The target is a DUF2794 domain-containing protein from Rhodobacter capsulatus.

Target sequence: MTLQPPTPFPGPAPAPAQVTFDRRELGAILAVYGRMVAMAEARDYALSFGREAAVFAILRRTMESPLYRLEKRPALRNRQGIYALIGAEGQVLKRGHELAPLLRVIERKLIRAVE

Starting minibinder sequence: QEEQLIELDDEPVEARLEQDGNRVRVSLEFDGREVTSTFRISPDGNVTARSSDPSRIVFLLQNLGDGDYDVEAFLVPRAR

All structures and outcomes described here were computed, and none reflects a measured affinity.

## Trial 1

The binder with P54→E was predicted to bind worse than the starting design. This loop proline had rested against target D44 and Y45, with a backbone hydrogen bond to Y33. Glutamate kept no lasting contact, and the binder moved. Losing the rigid ring may have unsettled the loop.

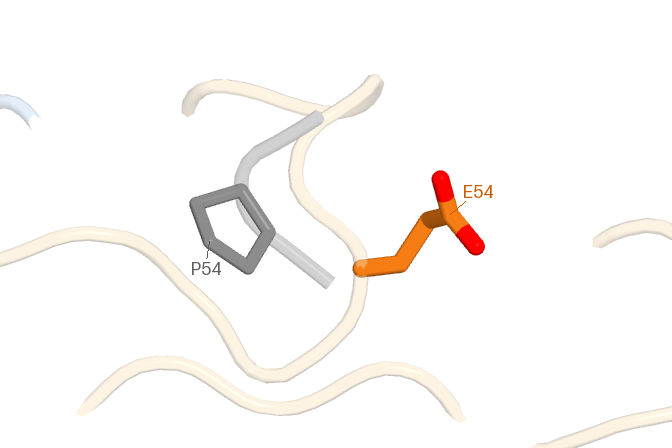
P54→E, with the old binder overlaid on the new pose; close-ups show old side chains in gray, new ones in orange and target residues, absent here, in blue. In every panel, a dashed line is a polar contact in that particular model; the text follows the consensus of the predictions, so the two can differ.

## Trial 2

N46→T/V47→P made the modelled interaction much weaker. In a shifted pose, binder T46 met target F49 and G50, but the backbone hydrogen bond from position 47 to F49 disappeared. Proline lacks the amide hydrogen used in strand pairing, making it the likelier cause, although it was not tested alone.

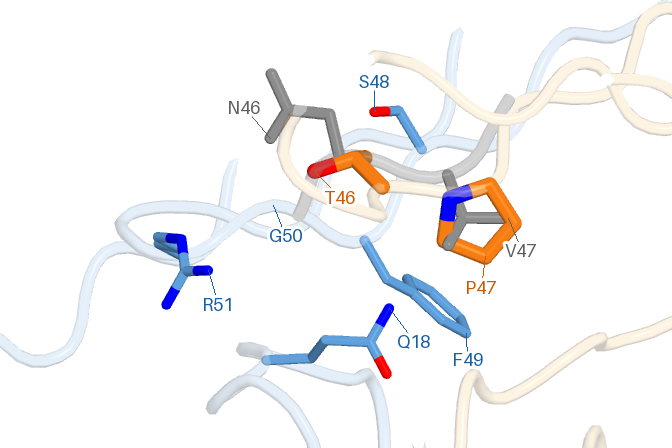
N46→T/V47→P with target Q18, S48, F49, G50 and R51.

## Trial 3

With G21→A/P54→Q, predicted binding was far worse. Binder G21 had only grazed target P12, whereas P54 had contacted Y33, D44 and Y45. The variant could not be placed reliably, and the effects of these loop replacements could not be separated.

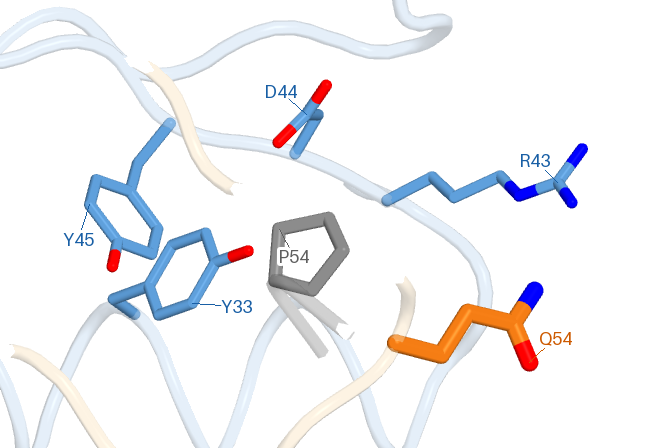
P54→Q with target Y33, R43, D44 and Y45.

## Trial 4

N46→V left predicted binding about the same. The binder's asparagine had brushed target Q18, F49 and G50, while valine, which suits strands, formed a backbone hydrogen bond with F49. The binder also moved and lost contacts with the target's N-terminal segment, perhaps offsetting that gain.

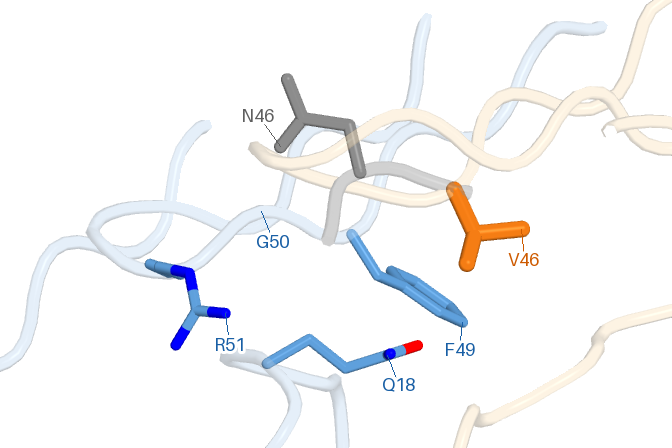
N46→V with target Q18, F49, G50 and R51.

## Trial 5

The modelled interaction weakened with E14→I/T48→S. Binder position 14 made no persistent contact in either form. Serine 48 sat more closely against target S48 than threonine had, while repositioning cost contacts with target Q4, T7 and F9. These changes did not clearly explain the result.

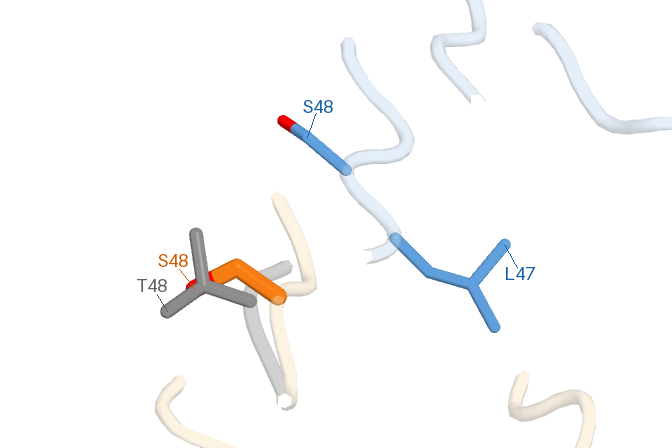
T48→S with target L47 and S48.

## Trial 6

S51→F/G65→M was predicted to bind far worse and yielded no reliable complex. Binder S51 had lain against target Y45, and G65 had no regular partner. Phenylalanine may have crowded the target strand, but methionine also added bulk and could have contributed.

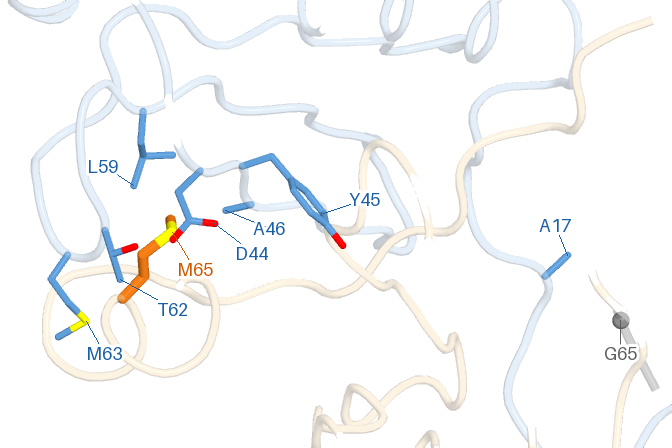
G65→M, overlaid on the earlier design's pose, with target A17, D44, Y45, A46, L59, T62 and M63.

## Trial 7

Predicted binding was worse after E14→R/L28→A. Neither binder strand position engaged the target consistently, before or after, and binder L60 gained a contact with target L47. The contacts offered no explanation, although shortening L28 might have loosened the binder's own fold.

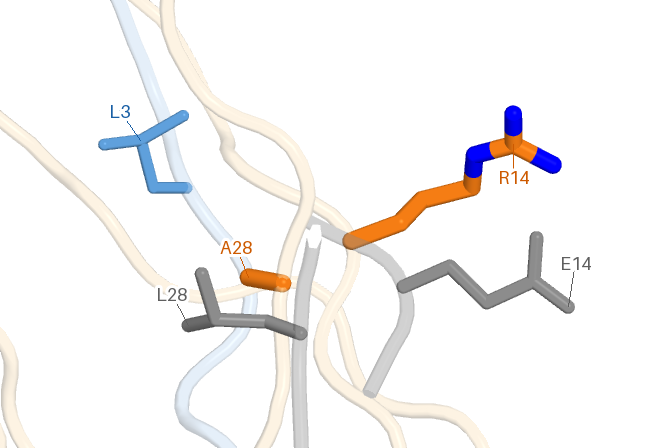
E14→R/L28→A with target L3.

## Trial 8

P54→F weakened the modelled interaction. Like glutamate, phenylalanine failed to retain the binder proline's contacts with target Y33, D44 and Y45, and the binder moved. Since charged and aromatic side chains both fared poorly, proline's shape probably mattered more than hydrophobicity.

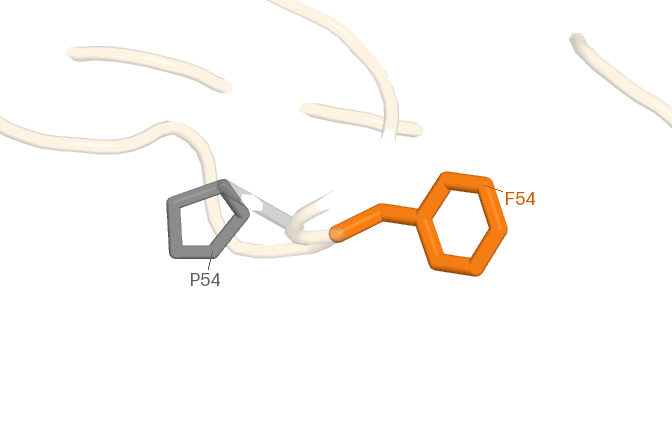
P54→F, with the old binder overlaid on the new pose.

## Trial 9

The S51→K/P77→A variant was predicted to bind much worse, with no dependable placement on the target. It put a long side chain where binder S51 had met target Y45 and removed the proline that had rested on target L30. Either replacement could have been responsible.

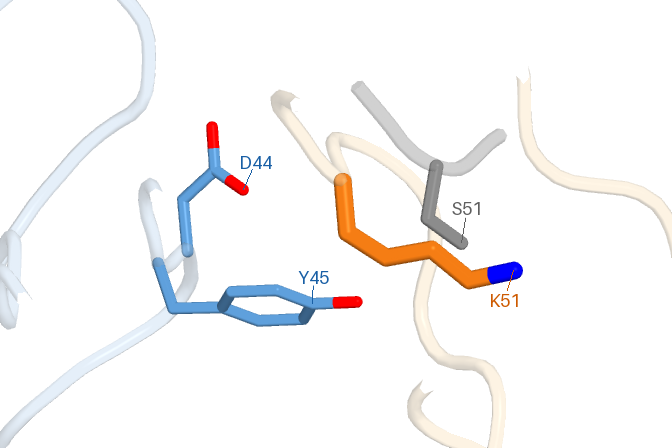
S51→K with target D44 and Y45.

## Trial 10

I57→D/L61→I gave a far weaker modelled interaction and left the binding geometry uncertain. Binder I57 had lightly touched target Y45, and L61 had lain against F9. Aspartate is poorly suited to strands and may have disturbed this one, but its effect was not isolated.

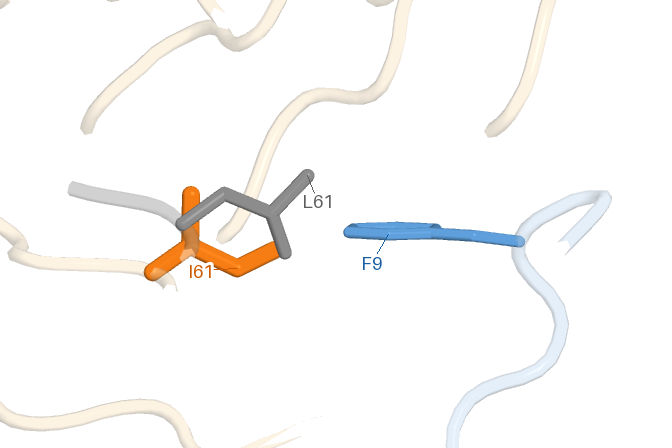
L61→I with target F9.

## Trial 11

Predicted binding was essentially unchanged by L64→M. Both hydrophobic side chains rested against target P8, suggesting that either suited this binder position. The starting design remained the current lead.

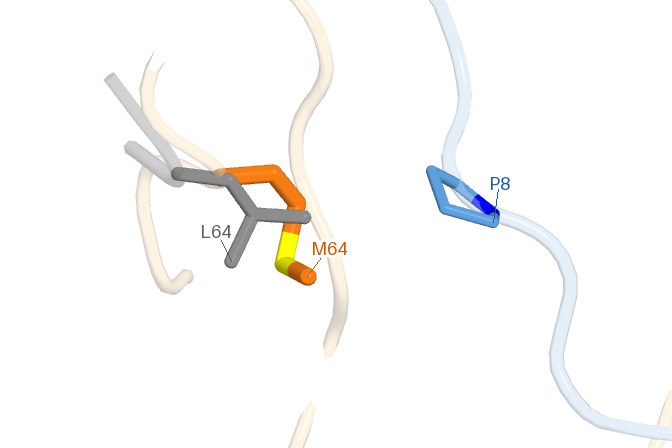
L64→M with target P8.

## Trial 12

D53→A/L60→Q was predicted to bind far better and became the current lead. Binder L60 had contacted target L26 and F49. Glutamine kept both, reached T20 and F21, and hydrogen-bonded to the F21 backbone, which leucine's side chain cannot do. Binder A53 just reached target D44, where aspartate had made no lasting contact and might have been repelled.

The binder also settled differently, with V47, T48 and S51 gaining contacts along the target strand as others with the target's N-terminal segment were lost. Neither replacement could be credited alone.

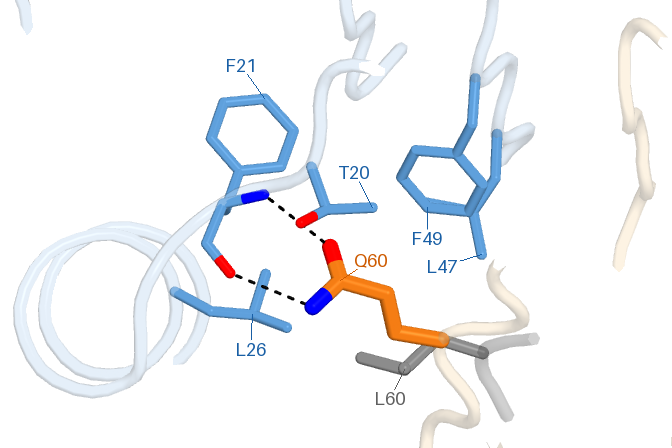
L60→Q with target T20, F21, L26, L47 and F49.

## Trial 13

Adding S51→G strengthened the modelled interaction, and this variant became the current lead. Glycine gave up the binder serine's side-chain contacts with target D44 and Y45 but preserved backbone pairing with Y45. Binder S52 now hydrogen-bonded to D44, while A53 met target V37 and paired with the R43 backbone. Removing the side chain apparently let the strands pair further, consistent with the poor results of variants carrying F or K here.

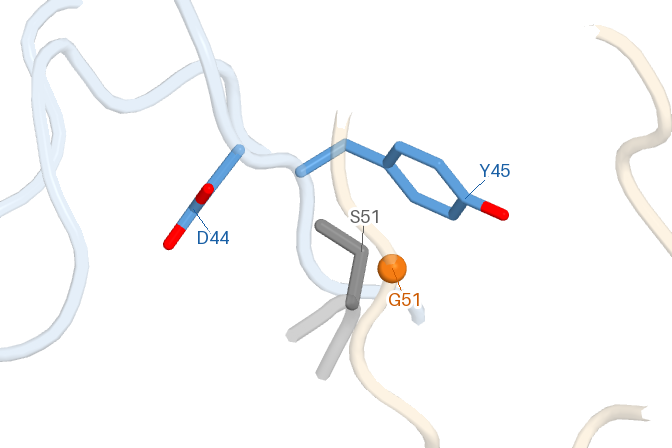
S51→G with target D44 and Y45.

## Trial 14

A79→P made little difference to predicted binding and was not retained. This binder loop position exchanged a contact with target R35 for one with A38 on the same helix, apparently an even trade.

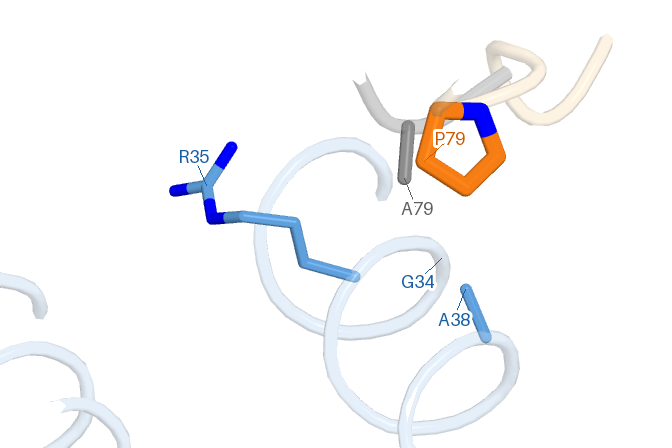
A79→P with target G34, R35 and A38.

## Trial 15

With Q62→R, the binder was predicted to bind worse than the current lead. Arginine still touched target T20 but lacked glutamine's hydrogen bond to the Q18 backbone, and binder Q60 no longer rested against F21. Contacts gained with target L3, T7 and F9 apparently did not compensate.

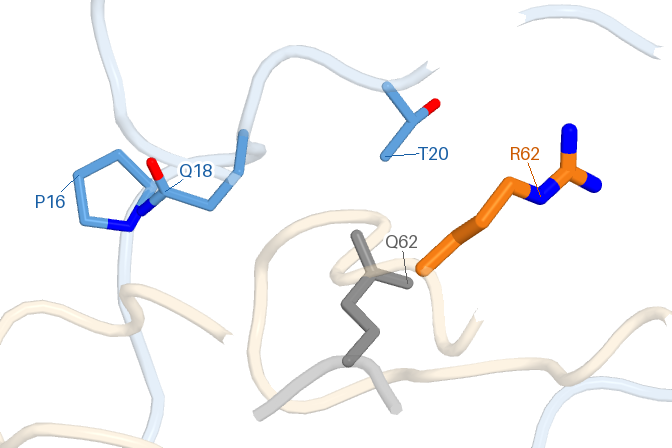
Q62→R with target P16, Q18 and T20.

## Trial 16

The modelled interaction became much weaker with P77→Q. The binder's proline had fitted against L30 and A31 on the target helix, whereas glutamine found no stable partner. Binder Q60 also lost its packing against F21. A flexible polar side chain seemed ill suited to this nonpolar patch.

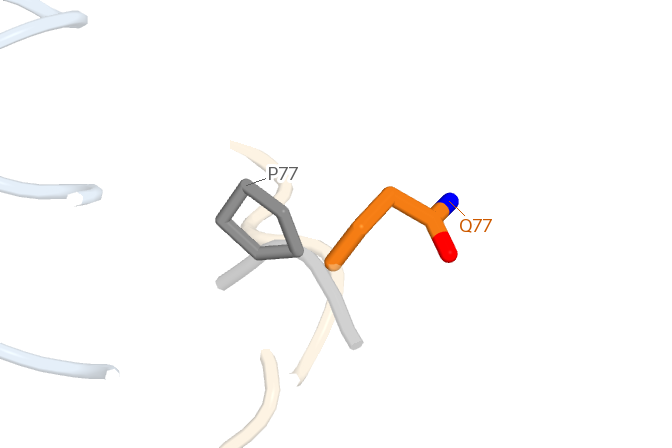
P77→Q, with the old binder overlaid on the new pose.

## Trial 17

P77→N was predicted to bind far worse. Asparagine only skimmed target L30, A31, G34 and R35, and binder S52, Q60 and Q62 lost interactions elsewhere. The shorter amide fared poorly too, suggesting that proline's compact, rigid ring helped seat the wider interface.

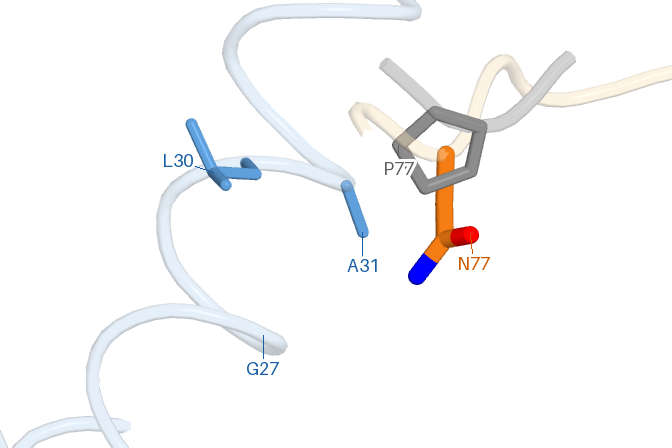
P77→N with target G27, L30 and A31.

## Trial 18

D44→A in the binder left the modelled interaction about as strong as before and was not retained. Neither side chain at this loop position engaged the target consistently, so its charge appeared unimportant.

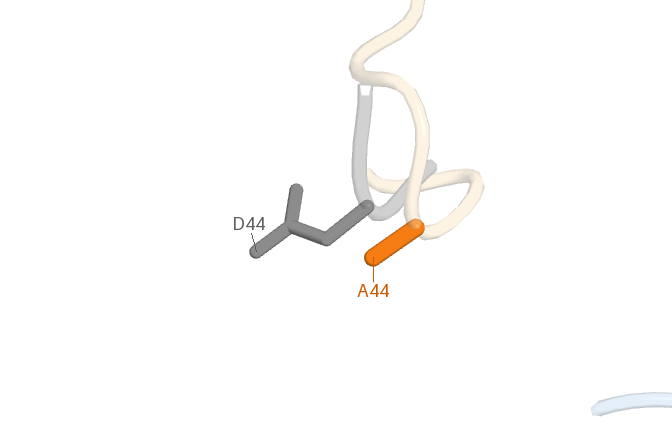
D44→A in the binder.

## Final design and target preferences

The best design came from trial 13 and carried D53→A/L60→Q/S51→G. It had a confidently modelled interface and was predicted to bind far better than the starting design.

Final sequence: QEEQLIELDDEPVEARLEQDGNRVRVSLEFDGREVTSTFRISPDGNVTARGSAPSRIVFQLQNLGDGDYDVEAFLVPRAR

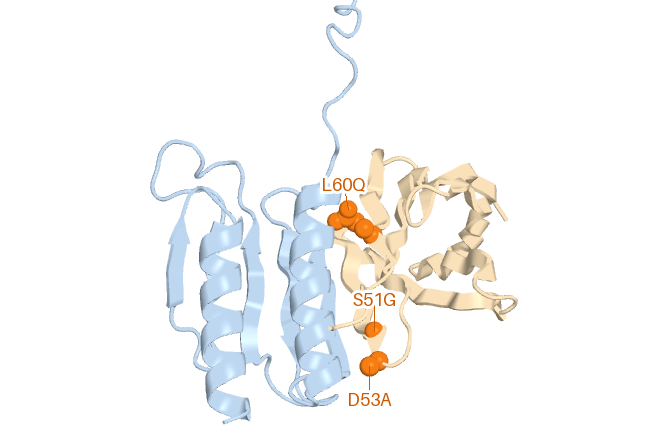
The final complex, with the target in pale blue, the binder in pale orange and side chains differing from the start as orange spheres.

The predictions favored an extended backbone pairing, with binder V47, A49, G51 and A53 bonded to target F49, L47, Y45 and R43, respectively. Glycine was preferred at binder position 51, beside a serine at 52 that bonded to target D44. Alanine at 53 was favored together with glutamine at 60. Glutamines at 60 and 62 suited the exposed backbone of target F21 and Q18. Nonpolar binder residues V58, F74 and P77 covered target L30 and its surroundings.

The predictions argued against amide side chains at binder position 77, arginine at 62 and, at least in the starting pose, replacing P54. Proline at 47 and bulky residues at 51 also appeared unfavorable, although both were tested only alongside other replacements. Binder positions 44, 46, 64 and 79 tolerated the single replacements tried, and contacts with the target's N-terminal segment appeared dispensable.